# Tuning a nanobody against a Hahella Hpt domain-containing protein

The target is an Hpt domain-containing protein from Hahella: MTTETHLDDAILSDLKEMMEGEFEFLVTTFIDDSKQRLEDIQSYLETDNPAEFGRACHSLKGSATNLGLPNLSDLCRQGEEMGYGGQLNQAVELVDQIKTEFDQVSVLLKDYI

The starting nanobody, numbered sequentially rather than by antibody convention, is: QVQLQESGGGLVQAGGSLRLSCAASGRAFFLATYGWFRQAPGKEREFVATVNLGYDDTVYADFVKGRFTLSRDNAKNMVYLQMNSLKPEDTAVYYCGATALASTFTRESRYHYWGQGTQVTVSS

All structures and outcomes here are computed predictions, untested in the laboratory.

## Round 1: p.His112Leu

Problem: Binder His112, in CDR3, lies against target Phe25, Leu26 and Thr29 and hydrogen-bonds to Thr29. Can leucine replace it?

Solution: The substitution is predicted to impair binding and is dropped. No reliable pose emerges; leucine's shape may suit this patch poorly.

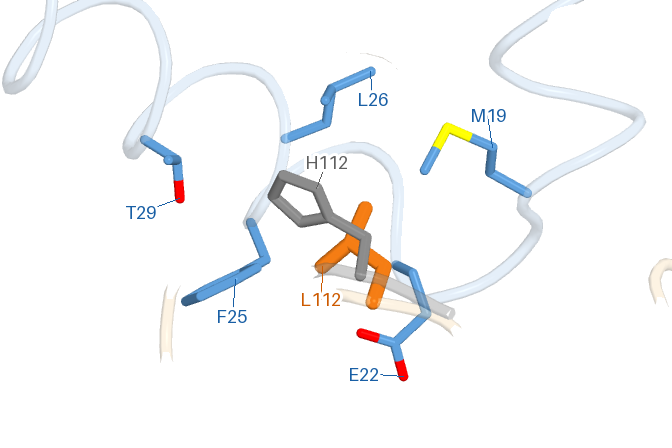
p.His112Leu near target Phe25, Leu26 and Thr29, with the old side chain gray, the new orange and target residues blue. Only one of the repeated predictions is pictured each time, with dashes for its possible hydrogen bonds; only those that persist from model to model count as bonds in the text.

## Round 2: p.Ala102Arg, p.Ser103Gly, p.Tyr113Glu

Problem: In CDR3, Ala102 touches target Gly62, and its backbone hydrogen-bonds to Ser59 and Ser63. Binder Ser103 bonds to target Arg37, and binder Tyr113 contacts target Met19. How do arginine, glycine and glutamate fare?

Solution: Predicted affinity decreases sharply, so the parent sequence stays. The pose is uncertain. Crowding by arginine or loss of the serine hydroxyl could contribute.

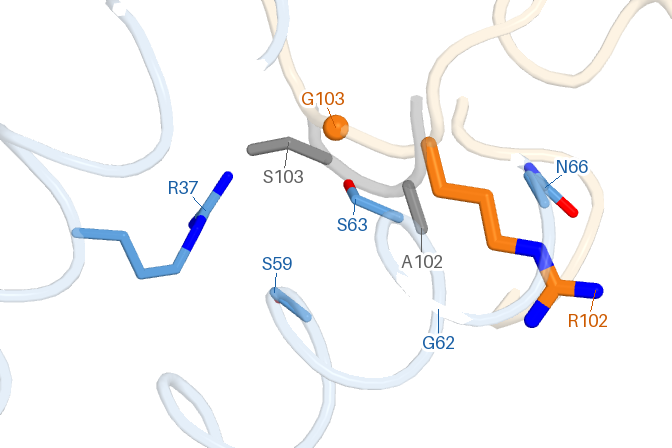
p.Ala102Arg and p.Ser103Gly near target Arg37, Ser59, Gly62 and Ser63.

## Round 3: p.His112Tyr

Problem: Does tyrosine suit the place of binder His112, against target Phe25, Leu26 and Thr29?

Solution: The modelled interface deteriorates, and histidine stays. The variant cannot be placed reliably, perhaps because its ring is too large.

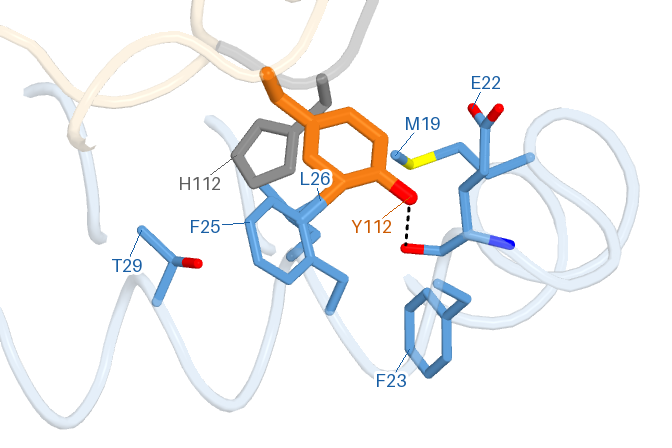
p.His112Tyr beside target Phe25, Leu26 and Thr29.

## Round 4: p.Asp57Tyr

Problem: Asp57 in CDR2 forms a salt bridge with target Arg55. What does tyrosine do here?

Solution: It is predicted to be damaging and is discarded. No dependable pose results, though a bulky neutral ring plausibly cannot replace the charge pairing.

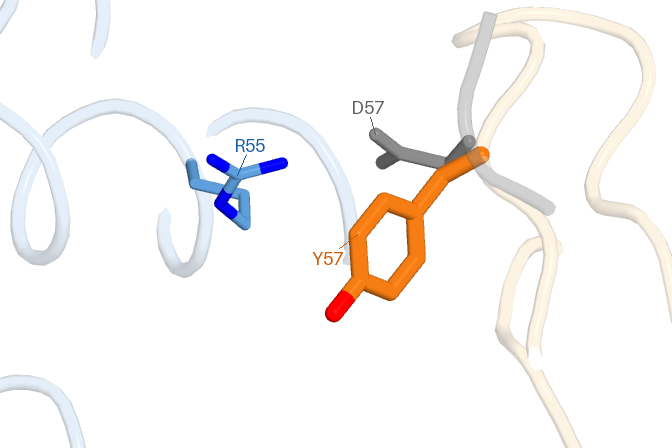
p.Asp57Tyr beside target Arg55.

## Round 5: p.Tyr113Phe

Problem: Tyr113 in CDR3 rests on target Met19. What happens without its hydroxyl?

Solution: Predicted affinity is essentially unchanged, and the parent sequence stays. Phenylalanine still meets Met19, suggesting that the ring provides the contact.

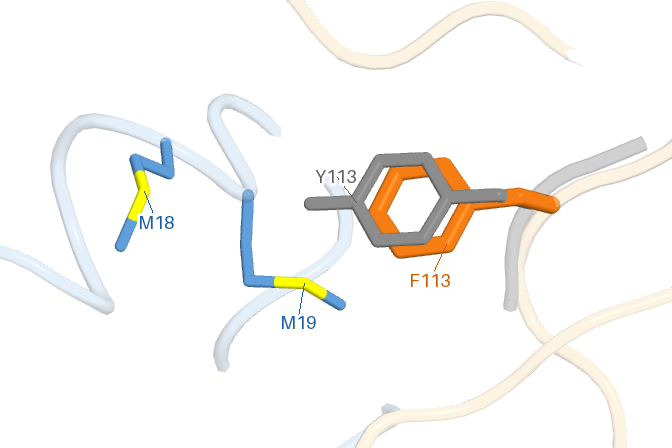
p.Tyr113Phe near target Met18 and Met19.

## Round 6: p.Phe29Trp, p.Ala100Ser, p.Leu101Gln

Problem: Phe29 in CDR1 touches target Met18. In CDR3, Ala100 meets target Leu26 and bonds through its backbone to Asn66, while Leu101 contacts target Leu26, Thr29 and Phe30. What follows from tryptophan, serine and glutamine?

Solution: The combination is predicted to impair binding severely and is dropped. Its pose is unresolved. Polar groups on a hydrophobic patch are a possible cause, though no substitution is isolated.

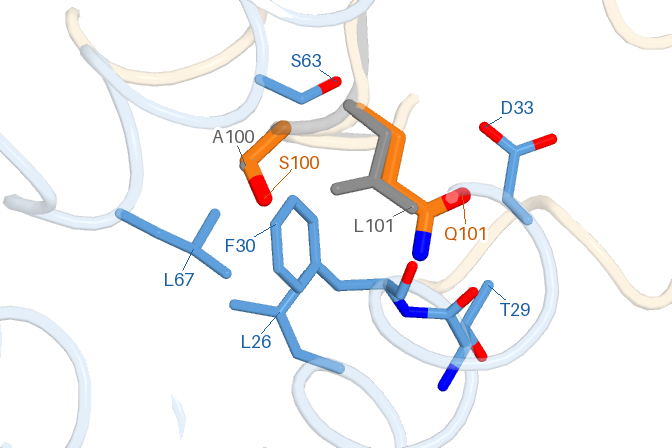
p.Leu101Gln and p.Ala100Ser, laid onto the earlier pose, near target Leu26, Thr29 and Phe30.

## Round 7: p.Phe29His, p.Tyr55Phe, p.Leu101Ile

Problem: Binder Phe29 meets target Met18, and binder Leu101 meets target Leu26, Thr29 and Phe30. Tyr55 in CDR2 leans on target His58 and hydrogen-bonds to its backbone. How do histidine at 29, phenylalanine at 55 and isoleucine at 101 compare?

Solution: Together they are predicted to be tolerated, without displacing the parent sequence. His29 makes no steady contact, Phe55 touches His58 without the hydrogen bond, and Ile101 keeps leucine's partners. Preserved hydrophobic packing may explain the tie.

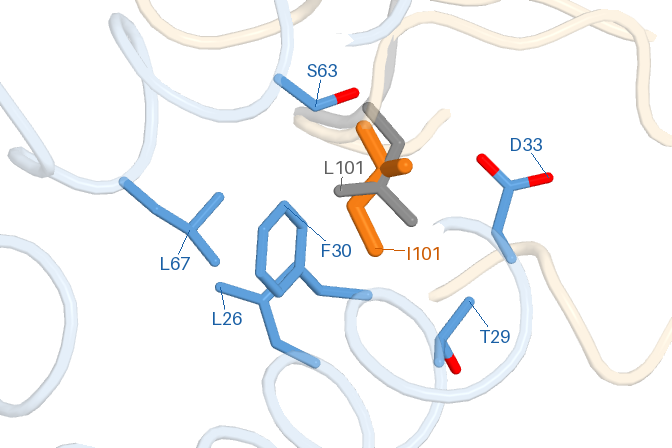
p.Leu101Ile near target Leu26, Thr29 and Phe30.

## Round 8: p.Phe29Asp, p.Thr104Asp, p.Arg110Asn

Problem: Binder Phe29 contacts target Met18. In CDR3, Thr104 has no consistent partner, and Arg110 grazes target Thr29, Asp32 and Asp33. What do two aspartates and an asparagine bring?

Solution: The modelled interface improves, and this becomes the parent sequence. Asp29 has no steady partner, Asp104 brushes target Arg37, and Asn110 grazes target Thr29. Binder Ser103 gains a hydrogen bond to target Asp33, while CDR2 loses its His58 packing and Arg55 salt bridge. These contacts do not clearly explain the gain, and no single substitution can take credit.

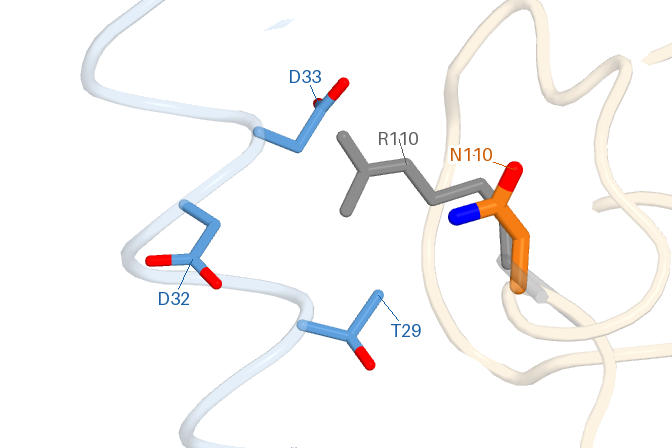
p.Arg110Asn near target Thr29, Asp32 and Asp33.

## Round 9: p.Phe30His, p.Ala100Gly, p.Leu101Asn

Problem: The binder's Phe30, in CDR1, touches target Leu15 and Met18. Its Ala100 engages target Leu26 and Asn66, and its Leu101 covers target Leu26, Thr29 and Phe30. Can histidine, glycine and asparagine serve?

Solution: Predicted affinity decreases steeply, and the set is discarded. There is no trustworthy pose, but all three reduce hydrophobic surface, which probably matters here.

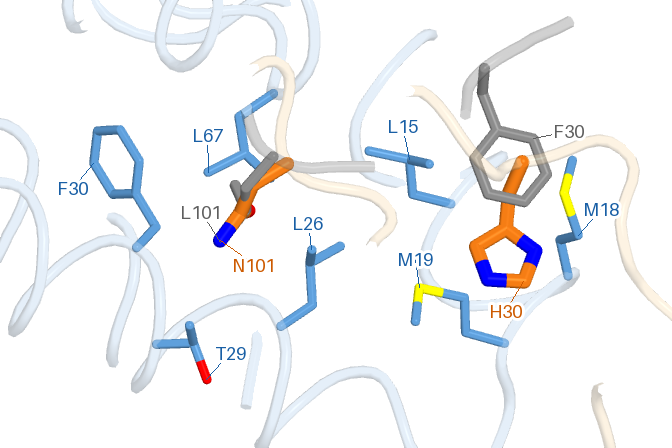
p.Leu101Asn and p.Phe30His near target Leu15, Met18, Leu26 and Phe30.

## Round 10: p.Leu101Phe

Problem: Binder Leu101 sits against target Leu26, Thr29 and Phe30. Does an aromatic ring suit this spot?

Solution: Phenylalanine is predicted to be highly damaging, so leucine stays. No convincing pose emerges. Hydrophobicity alone seems insufficient, and the rigid ring may not fit.

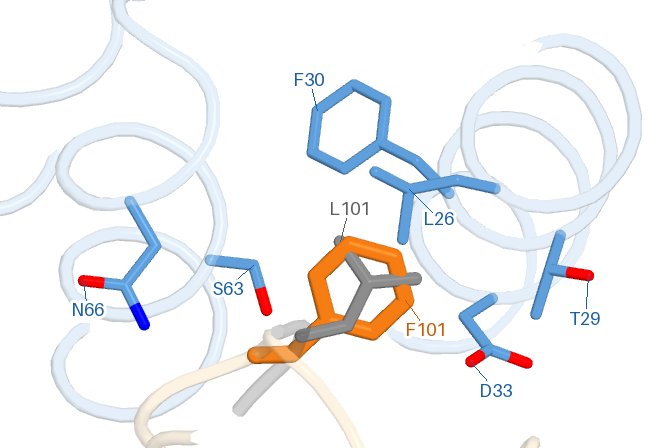
p.Leu101Phe near target Leu26, Thr29 and Phe30.

## Round 11: p.Leu101Lys

Problem: What if lysine replaces binder Leu101 on that same target patch?

Solution: The modelled interface deteriorates greatly, and leucine again stays. The placement is uncertain, but burying a charge among nonpolar side chains is probably costly.

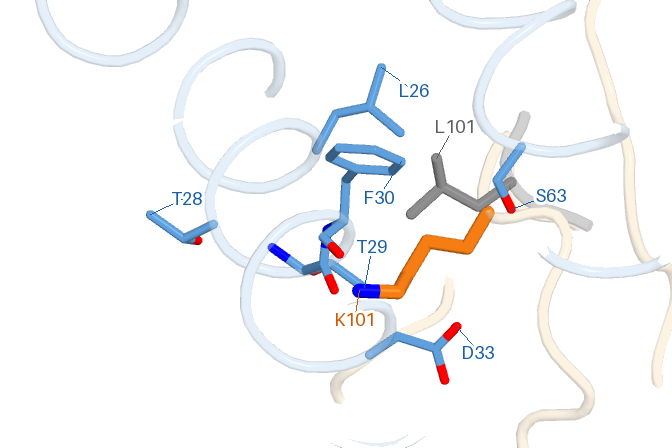
p.Leu101Lys, laid onto the earlier pose, near target Leu26, Phe30 and Asp33.

## Round 12: p.Ser103Thr

Problem: Binder Ser103 hydrogen-bonds to target Asp33 and Arg37. What does threonine's extra methyl do?

Solution: Predicted affinity holds about level, and serine is retained. Thr103 bonds to target Ser59 instead, while binder Tyr55 and Asn110 settle against target His58 and Thr29, respectively. A small hydroxyl-bearing residue apparently suffices.

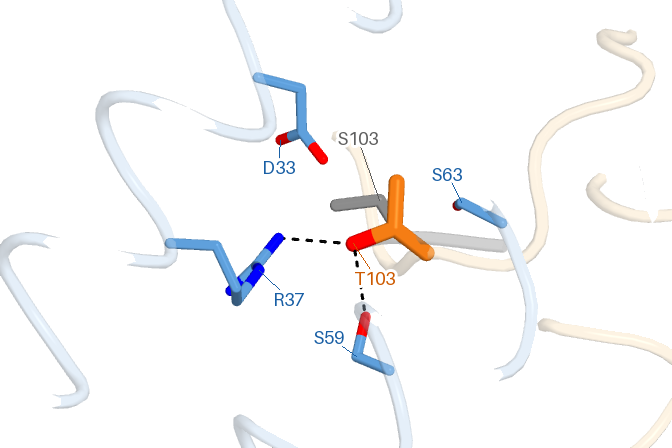
p.Ser103Thr near target Asp33, Arg37 and Ser59.

## Round 13: p.Gly54Gln

Problem: Gly54 in CDR2 hydrogen-bonds through its backbone to target His58. What happens when it gains glutamine's side chain?

Solution: Predicted affinity increases substantially, giving a new parent sequence. Gln54 only brushes target Asn66, but binder Tyr55 now lies against target His58 and Gly62, and binder Asp57 hydrogen-bonds to His58. In CDR1, Arg27 loses target Asp14 and Met18, and Phe30 loses target Leu15. The benefit may come indirectly, from reseating CDR2.

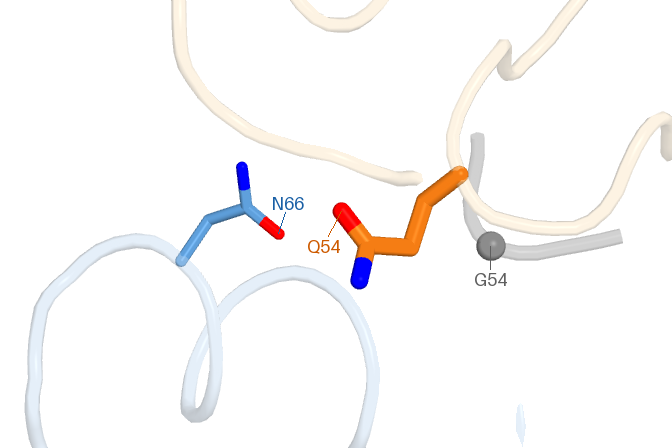
p.Gly54Gln near target Asn66, with the old binder laid onto the new pose.

## Round 14: p.Ser103Gly

Problem: Binder Ser103 now hydrogen-bonds to target Arg37 and the backbone of target Ser59. How does glycine fare on its own?

Solution: It is predicted to impair binding strongly and is dropped. Gly103 merely skims target Ser59 and Ser63. Nearby CDR3 residues gain backbone hydrogen bonds, but binder Leu101 loses target Ser63 and Leu67. The hydroxyl probably anchors the loop.

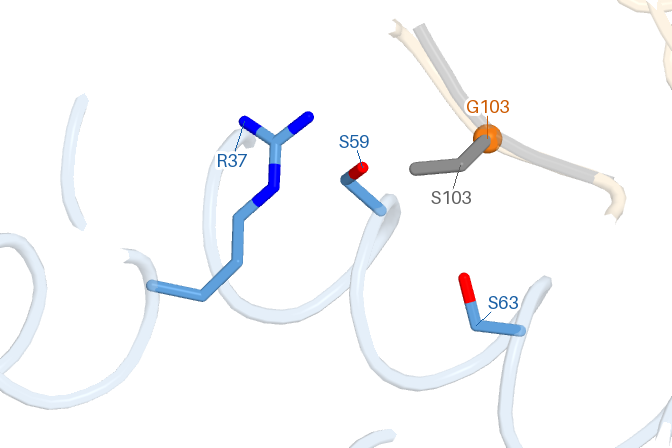
p.Ser103Gly near target Arg37, Ser59 and Ser63.

## Round 15: p.Phe30Arg

Problem: Binder Phe30 now rests on target Met18 and Met19. Can arginine take over?

Solution: Predicted affinity decreases, so phenylalanine stays. Arg30 touches target Leu15 and, like binder Arg27, forms a salt bridge with target Asp14. However, binder Asp57, Ala102 and Ser103 lose hydrogen bonds. The new charge pairs apparently cannot offset those losses and the missing methionine packing.

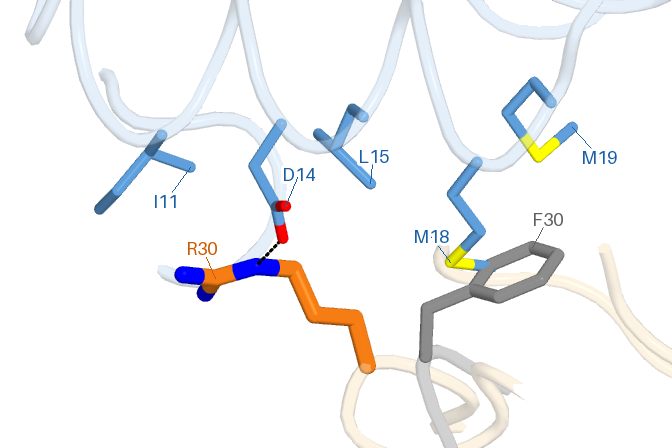
p.Phe30Arg near target Asp14, Leu15, Met18 and Met19.

## Round 16: p.Ser103Trp

Problem: What if tryptophan replaces binder Ser103, with its bonds to target Arg37 and Ser59?

Solution: The modelled interface deteriorates markedly, and serine stays. Trp103 spreads over target Asp33, Arg37, Ser59 and Leu60, and CDR1 regains contacts. Serine's hydrogen bonds vanish, however, as do those from binder Asp57 to target His58 and binder Ala102 to target Ser63. The bulky ring may displace the loop.

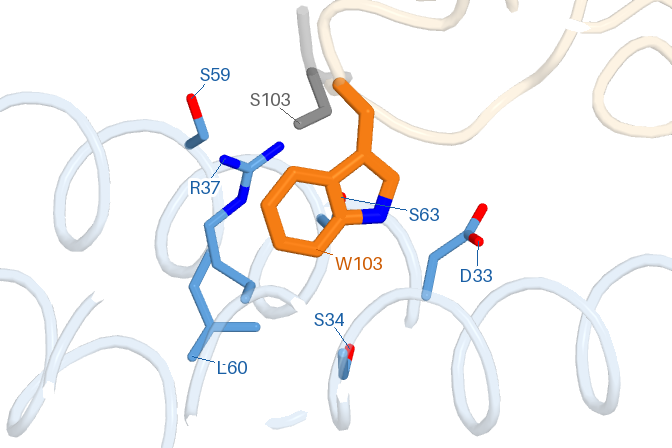
p.Ser103Trp near target Asp33, Arg37, Ser59 and Leu60.

## Round 17: p.His112Val

Problem: Binder His112 contacts target Phe25, Leu26 and Thr29, hydrogen-bonding to Thr29 and the Phe25 backbone. How does valine compare?

Solution: Valine is predicted to improve binding and is kept. It nestles against target Met19, Glu22 and Phe25. Binder Leu101 gains contact with target Asn66, and binder Asn110 hydrogen-bonds to target Asp33. Compact valine may fit where leucine and tyrosine do not, although those were tried in an earlier parent sequence.

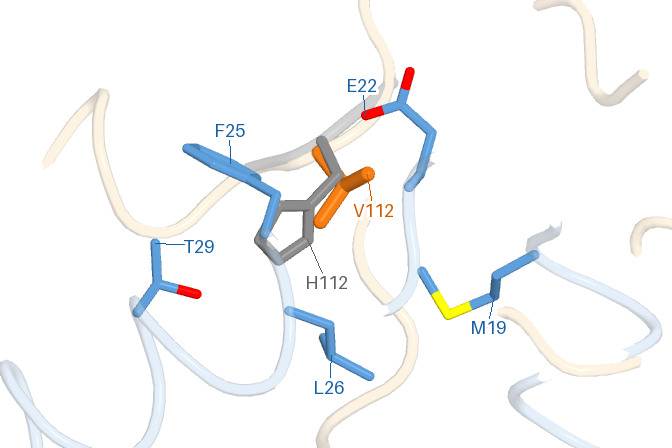
p.His112Val near target Met19, Glu22 and Phe25.

## The resulting design and its lessons

The best design carries p.Phe29Asp, p.Gly54Gln, p.Thr104Asp, p.Arg110Asn and p.His112Val. Its interface is modelled with confidence and improves greatly on the start.

Its sequence is: QVQLQESGGGLVQAGGSLRLSCAASGRADFLATYGWFRQAPGKEREFVATVNLQYDDTVYADFVKGRFTLSRDNAKNMVYLQMNSLKPEDTAVYYCGATALASDFTRESNYVYWGQGTQVTVSS

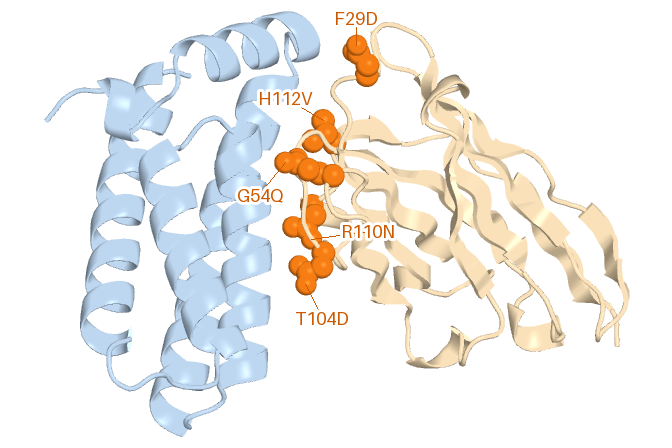
The final complex, with the target pale blue, the binder pale orange and side chains differing from the start as orange spheres.

The predictions favor a CDR3 that fits closely against the target's helices. Binder position 101 needs a branched aliphatic side chain facing target Leu26 and Phe30, and position 103 a small hydroxyl-bearing one near target Arg37 and Ser59. Compact valine suits 112, and either tyrosine or phenylalanine at 113 covers target Met19. Binder Ala100 and Ala102 supply backbone hydrogen bonds, though neither is varied alone. In the final model, binder Asp104 and Arg107 form salt bridges with target Arg37 and Asp33, respectively.

Outside CDR3, the models favor phenylalanine at 30 against the target's methionines, glutamine at 54, which ultimately hydrogen-bonds to target Asn66, and an aromatic ring at 55 with aspartate at 57 beside target His58.

They argue against phenylalanine, lysine and probably polar amides at 101, glycine or tryptophan at 103, arginine at 30, tyrosine at 57, and leucine or tyrosine at 112.